Engineer: The target is a phage tail assembly protein from Enterobacteriaceae, possibly a single domain of it: MNKENVVTLDKPVVRGEQIIDQVTLMKPTAGTLRGVSLAAVANAEVDALIKVLPRMTAPMLTEQELAALELPDLVALAGKVVGFLSPSSAQ

The starting nanobody, numbered sequentially, is: QVQLVESGGGVVQAGGSLRLSCAASGSSFSILQYAWYRQAPGNVRRLVAAINADSGLTNYEDSVRGRFTISRDNAENTVSLQMNSLKPEDTAIYYCNVQYDDLRSGKWKGSWGQGTQVTVSS

The two are predicted to dock like this:
Amino acid sequence: MNKENVVTLDKPVVRGEQIIDQVTLMKPTAGTLRGVSLAAVANAEVDALIKVLPRMTAPMLTEQELAALELPDLVALAGKVVGFLSPSSAQ
Amino acid sequence: QVQLVESGGGVVQAGGSLRLSCAASGSSFSILQYAWYRQAPGNVRRLVAAINADSGLTNYEDSVRGRFTISRDNAENTVSLQMNSLKPEDTAIYYCNVQYDDLRSGKWKGSWGQGTQVTVSS
């Protein structure tokens, strides 16, 4: 089981009556990153993360929800994204 | 509120196959993402596979990649999970999940199915 791809949010995303406190990061392919600069994703640029994360999260997060995340939660998600691009650099 | 009904679970020998199905019903909704989760005894519910409704992008837990195939039918609001080469460690309750746009409120919402048992015997 791949618990390493689950992020627990310090401040859950509230979506009506649904509360999202855990998000699974799905392993991206080149198709996941289509239309987004690979370099911008690799550098954890916030705008690139906001565009890519909706495509690789379950439950799927909106760009608005991602833009409203507190920084520790965004950093946790970014770490997973970058980790998928370069497992050796994640050390 | 969108209601989900899973079917297709059961008991199967190791190496066998099962196909799970889940149908969404309700009024004035549009599905954004379908997913299957599973929960083994004594464990937390974990994602098995997901498919984004519009793009068709799929993703799988590593332990099922190559053996399981998620597919959707947007016209019927149905998601399926074809499970091949089943192993005893695949034994779990499988839950359907959707994230959808509630067209009346314009807000995204989620729904869970009741779960369907899959048991893989050796």
């Amino acid at each position: 089981m791949n618990k390493e791809n689950v992020v627990t949010l310090d401040k859950p995303v509230v979506r009506g009556e649904q509360i999202i406190d855990q998000v699974t990061l799905m392993k991206p392919t080149a198709g996941t990153l289509r239309g987004v600069s690979l370099a911008a994703v690799a550098n954890a640029e916030v705008d690139a993360l906001i565009k890519v994360l909706p495509r690789m999260t379950a439950p799927m997060l909106t760009e608005q929800e991602l833009a409203a995340l507190e920084l520790p939660d965004l950093v946790a998600l970014a770490g997973k994204v970058v980790g998928f691009l370069s497992p050796s650099s994640a050390q | 509120q969108v209601q989900l009904v899973e079917s297709g679970g059961g008991v199967v020998q190791a190496g066998g196959s099962l196909r799970l199905s889940c149908a969404a019903s309700g009024s004035s909704f549009s599905i954004l993402q379908y997913a299957w989760y599973r929960q083994a005894p004594g464990n937390v519910r974990r994602l098995v596979a997901a498919i984004n409704a519009d793009s068709g992008l799929t993703n799988y837990e590593d332990s099922v990649r190559g053996r399981f195939t998620i597919s959707r039918d947007n016209a019927e609001n149905t998601v399926s999970l074809q499970m091949n080469s089943l192993k005893p460690e695949d034994t779990a309750i499988y839950y359907c999940n959707v994230q959808y746009d509630d067209l009346r409120s314009g807000k995204w919402k989620g729904s869970w199915g009741q779960g369907t048992q899959v048991t893989v015997s050796s």

Analyst: All structures and binding effects here are predicted by computation, not measured in a laboratory.

Engineer: The first round pairs N52S with Q99L. The binder's Asn52, in CDR2, rests against target Met60, while its Gln99, in CDR3, hydrogen-bonds to target Arg15 and Gln18 and touches Pro59. What's the predicted effect on binding?

Analyst: Negative, strongly. The variant has no reliable placement on the target. Leucine cannot make glutamine's side-chain hydrogen bonds, a plausible cause, though N52S may contribute.

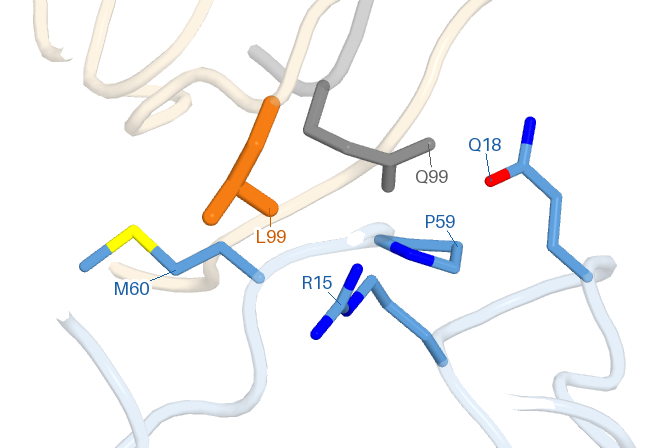
Q99L beside target Arg15, Gln18, Pro59 and Met60, with the old side chain gray, the new one orange and the target's residues blue. Here and below, any dashes link polar atoms that lie close in one sampled model; some don't hold up in repeat predictions, and the text doesn't count them.

Engineer: Tell me if N59E with Q99E compromises binding. The binder's Asn59, in CDR2, touches target Met26, and Gln99 has the contacts just described.

Analyst: Yes, predicted binding is badly compromised, and again no dependable complex emerges. Glutamate keeps glutamine's shape but adds charge and loses the hydrogen-bond donor. Either mutation could be responsible.

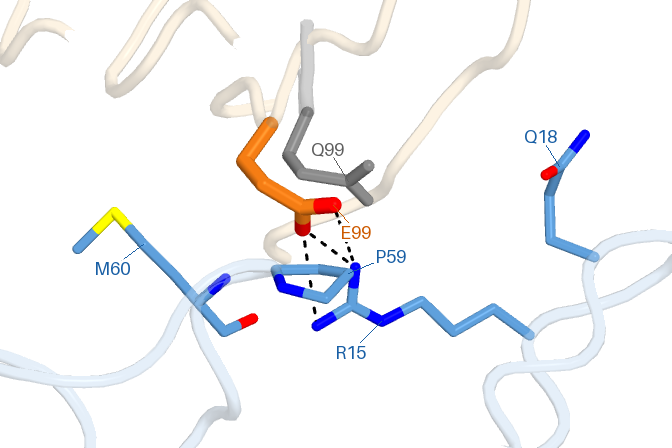
Q99E with target Arg15, Gln18, Pro59 and Met60.

Engineer: In CDR3, Asp101 makes no lasting target contact, and Trp108 lies against target Arg15, Met60 and Thr62. What do D101E and W108F do to affinity?

Analyst: Nothing meaningful; predicted affinity holds steady, so the parent sequence stays. Glu101 remains unengaged, and Phe108 keeps Arg15 and Thr62 but leaves Met60. Tryptophan's large ring appears dispensable.

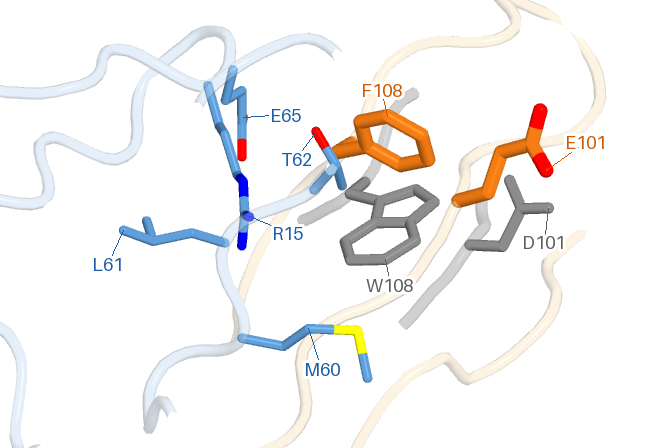
W108F and D101E, with target Arg15, Met60, Thr62 and Glu65.

Engineer: What's the effect of W108L alone, replacing that same tryptophan?

Analyst: Positive, in the prediction, and this becomes the parent sequence. Leu108 touches only target Arg15, but in CDR2, Asn52 gains a hydrogen bond to the target's Pro54 backbone and Leu57 meets target Arg55. Less bulk may let the binder settle more snugly.

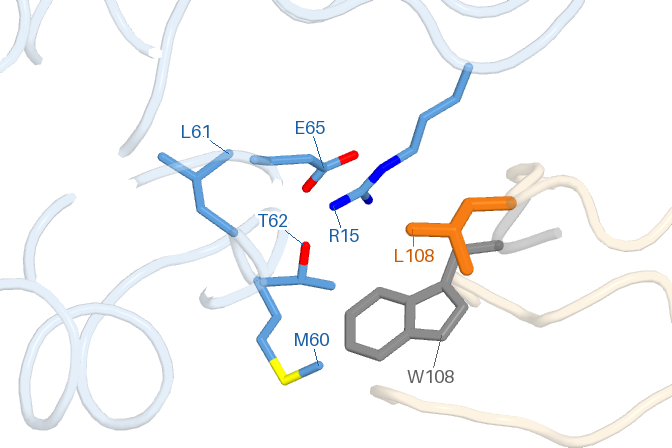
W108L with target Arg15, Met60, Thr62 and Glu65.

Engineer: Leu32, in CDR1, contacts target Met60, and Leu108 contacts target Arg15. Does L32V with L108D compromise binding?

Analyst: Yes, severely, by the prediction. Both contacts survive, but Asp108 sits near the target's Glu65, and the binder's Asn52 loses its bond to Pro54. Repulsion between the acids is plausible, although the shorter valine may also cost something.

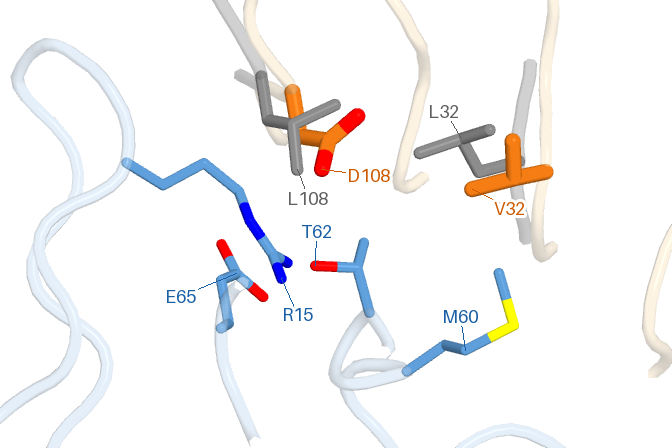
L108D and L32V, with target Arg15, Met60, Thr62 and Glu65.

Engineer: Gln33, in CDR1, hydrogen-bonds to the backbone of target Thr57 and Met60 and nestles against Ala58 and Met60. What does Q33A do to affinity?

Analyst: It lowers predicted affinity sharply, leaving no credible binding arrangement. Alanine has neither the reach nor the amide for those bonds. With nothing else changed, this suggests Gln33 anchors the interface.

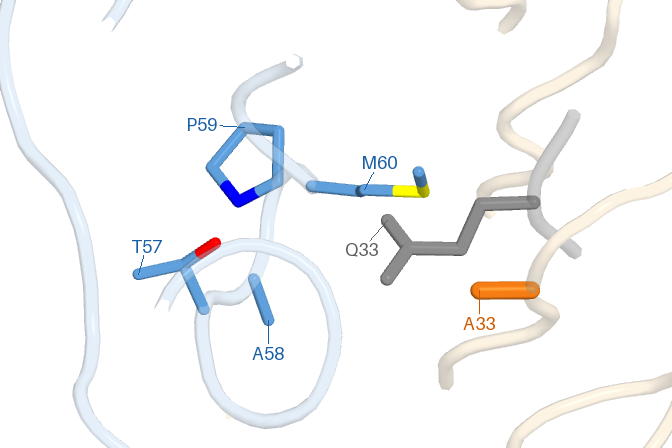
Q33A with target Thr57, Ala58, Pro59 and Met60.

Engineer: What's the effect of L108A, trimming the leucine that touches target Arg15?

Analyst: Neutral, as modelled, so Leu108 stays. Alanine still touches Arg15. The binder's Gly110 gains a backbone hydrogen bond to target Gln18, while its Leu32 loses target Met60. These may offset each other, and position 108 seems to need little bulk.

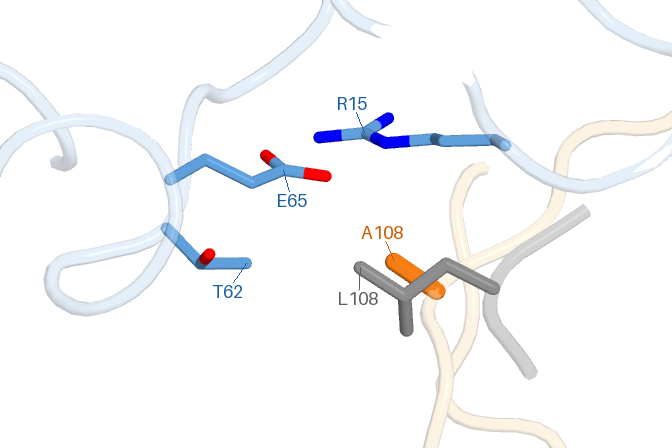
L108A with target Arg15, Thr62 and Glu65.

Engineer: Asn59 now touches target Met26 and hydrogen-bonds to the target's Arg55 backbone, and Leu108 still meets Arg15. Tell me if N59D with L108F compromises binding.

Analyst: Yes, predicted binding is compromised. Asp59 keeps Met26 but trades Arg55 for target Lys27, bonding to its backbone, and Phe108 adds target Thr62. The binder shifts, separating its Leu47, Asn52 and Leu57 from target Met26, Pro54 and Arg55 respectively. Those losses probably outweigh the gains, though neither mutation is isolated.

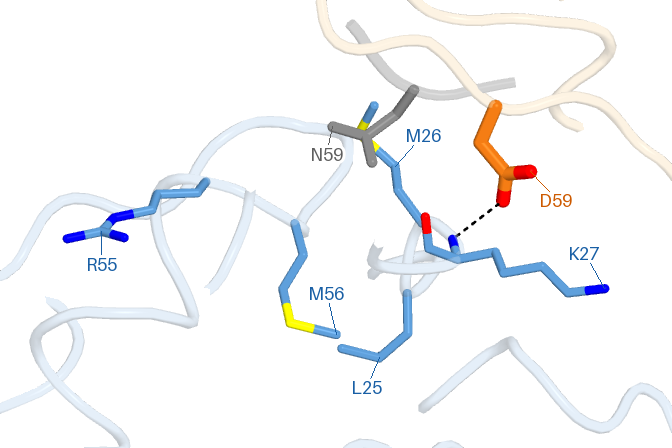
N59D with target Met26, Lys27 and Arg55.

Engineer: What does L57N do to affinity, given that Leu57 leans on target Arg55?

Analyst: It lowers the predicted affinity. Asn57 hydrogen-bonds to the Arg55 backbone in place of leucine's packing. That bond may not repay the cost of shedding water, but the contacts don't settle the cause.

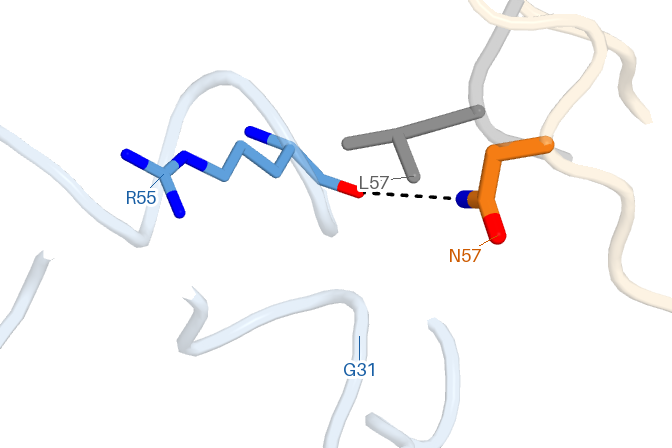
L57N with target Gly31 and Arg55.

Engineer: What's the effect of L57M with Q99R? Leu57 meets target Arg55, and Gln99 engages target Arg15, Gln18 and Pro59.

Analyst: Negative, in the prediction. Met57 touches target Thr32 and Arg55. Arg99 keeps Gln18, reaches Ile20, bonds to the Met60 backbone and forms a salt bridge with Glu65, but loses Arg15 and Pro59. The binder's Lys107 and Lys109 also reach target Gly16 and Glu17 respectively. The added contacts don't explain the decline; perhaps glutamine's original ones matter more.

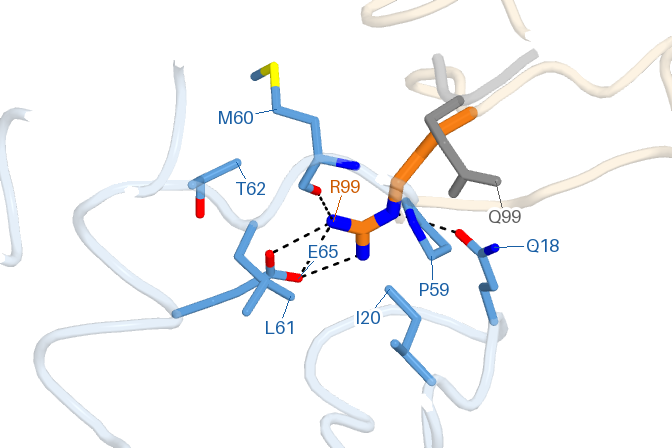
Q99R with target Gln18, Ile20, Met60 and Glu65.

Engineer: Does Q33R with L108Y compromise binding? Gln33 holds the target backbone at Thr57 and Met60, and Leu108 touches target Arg15.

Analyst: Yes, heavily; the prediction finds no trustworthy fit. Arginine is longer, charged and unable to accept hydrogen bonds through its side chain, so it probably cannot mimic Gln33. Tyrosine's share is unknown.

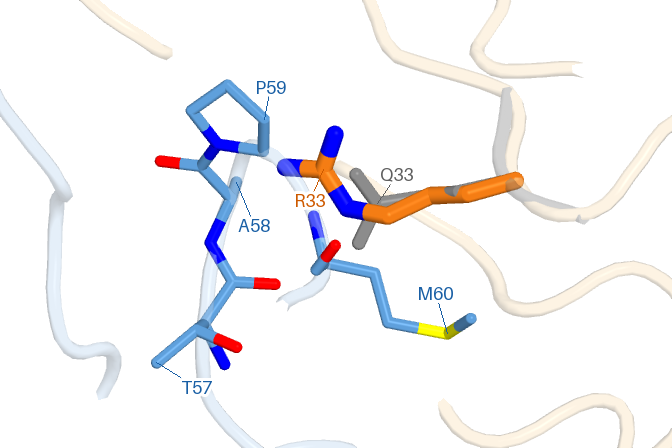
Q33R laid onto the earlier design's pose, with target Thr57, Ala58, Pro59 and Met60.

Engineer: What does L108E alone do to affinity, replacing the leucine beside target Arg15?

Analyst: It lowers computed affinity. Glu108 touches target Arg15 and Thr62 but lies near Glu65, and the binder's Leu32 loses target Met60. As with aspartate, repulsion from Glu65 seems to outweigh any attraction to Arg15.

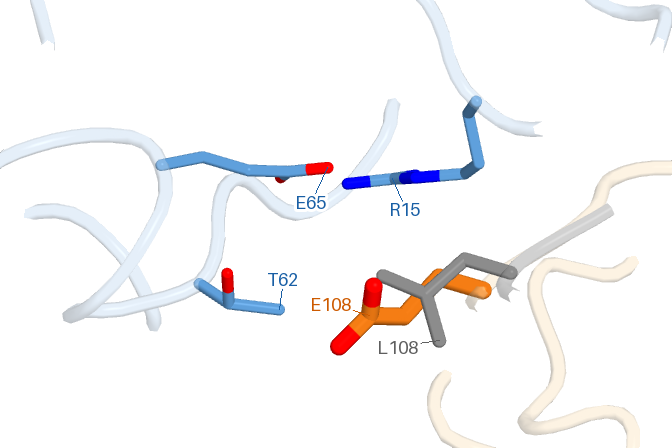
L108E with target Arg15, Thr62 and Glu65.

Engineer: What's the effect of N59E by itself, giving up the asparagine that meets target Met26 and the Arg55 backbone?

Analyst: Negative, as predicted. Glu59 hydrogen-bonds to target Asn5 and touches Thr24 and Met26. The binder shifts, and its Leu47, Asn52 and Leu57 lose the same contacts as in the N59D round. An acid here seems to pull the binder out of position.

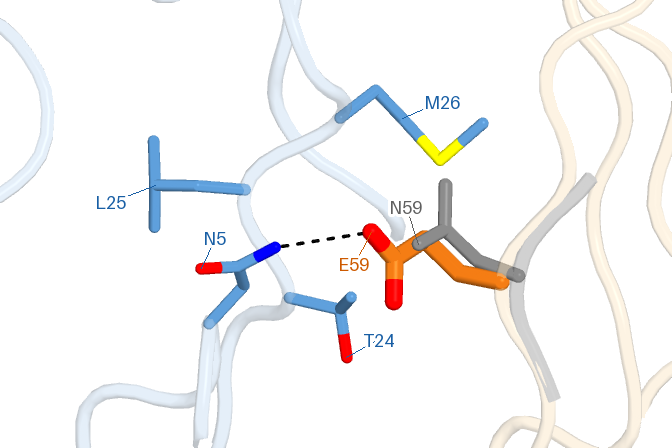
N59E with target Asn5, Thr24 and Met26, the old binder laid onto the new pose.

Engineer: Tell me if L32M with L103R compromises binding. Leu32 touches target Met60, while Leu103, in CDR3, has no consistent target contact.

Analyst: It doesn't; it strengthens predicted binding, and both enter the parent sequence. Met32 keeps the Met60 contact, and Arg103 stays unengaged. Flexible methionine may fit better, but the contacts are essentially unchanged and neither mutation can be credited alone.

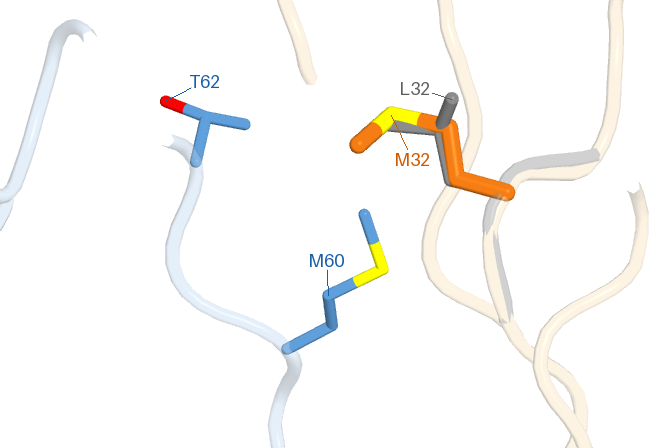
L32M with target Met60 and Thr62.

Engineer: What do N52G, L57V and G110S do to affinity? Asn52 bonds to the target's Pro54 backbone, Leu57 meets target Arg55, and Gly110, in CDR3, grazes target Gln18.

Analyst: They lower predicted affinity greatly. Gly52 disengages, and Val57 only brushes target Gly31, Thr32 and Arg55. Ser110 makes a backbone hydrogen bond to target Gln18, but the binder's Gln99 loses its own bond there. Loosening both CDR2 and Gln99 may explain the drop.

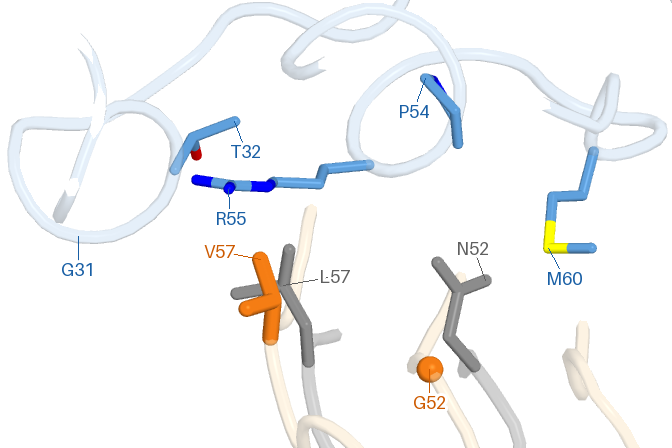
L57V and N52G, with target Gly31, Thr32, Pro54 and Arg55.

Engineer: What's the effect of L57D, D101Q and K109G together? Leu57 touches target Arg55, Asp101 is unengaged, and Lys109, in CDR3, skims target Arg15 and Gln18.

Analyst: Positive, by the prediction, and all three join the parent sequence. Asp57 and Gln101 make no persistent target contact, and Gly109 skims the same residues. Removing a positive charge near Arg15 might help, but the contacts don't explain the gain. Packing at position 57 is apparently not essential.

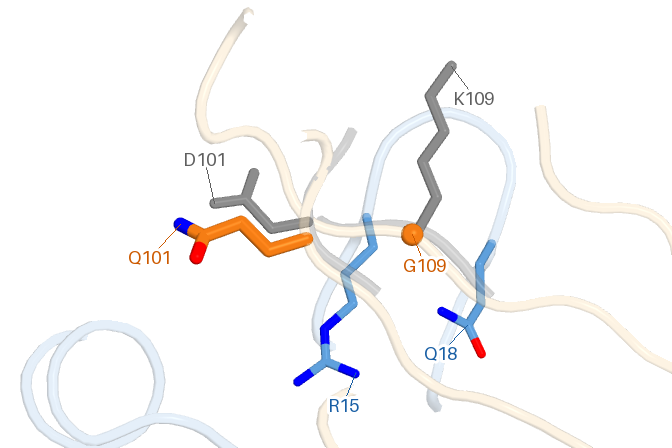
K109G and D101Q, with target Arg15 and Gln18.

Engineer: Which design comes out best overall?

Analyst: That one, carrying L32M, L57D, D101Q, L103R, W108L and K109G. It is predicted to bind far better than the start, with a confidently modelled interface: QVQLVESGGGVVQAGGSLRLSCAASGSSFSIMQYAWYRQAPGNVRRLVAAINADSGDTNYEDSVRGRFTISRDNAENTVSLQMNSLKPEDTAIYYCNVQYQDRRSGKLGGSWGQGTQVTVSS

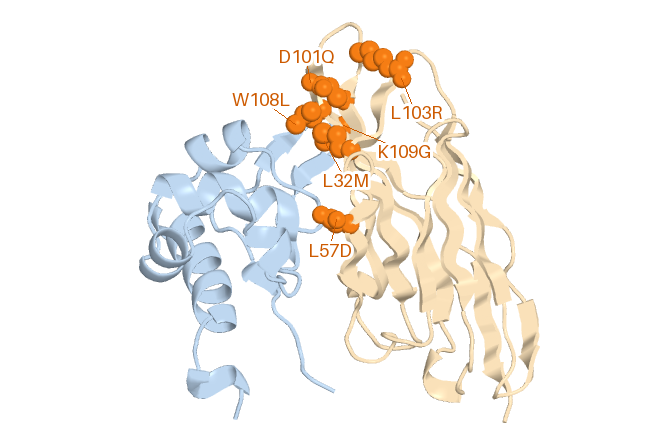
The whole final complex, with the target pale blue, the binder pale orange and side chains that differ from the start as orange spheres.

Engineer: So what does this target want from a binder?

Analyst: The predictions favor glutamine at binder position 33, bonding to the target backbone at Thr57 and Met60, with methionine at 32 against Met60. They also favor glutamine at 99, bonding to target Arg15 and Gln18, although its replacements always come with another mutation. Around target Met26, they favor a neutral Asn59, supported by the binder's Ala50 and framework Leu47. Position 108 does best with a modest nonpolar side chain, leucine or alanine, against target Arg15. Position 57 has no simple rule.

The predictions argue against replacing either glutamine, against acids at 59, which accompany a shifted binder, and against acids at 108, near target Glu65. Extra contacts are a poor guide when they displace the ones that seat the binder.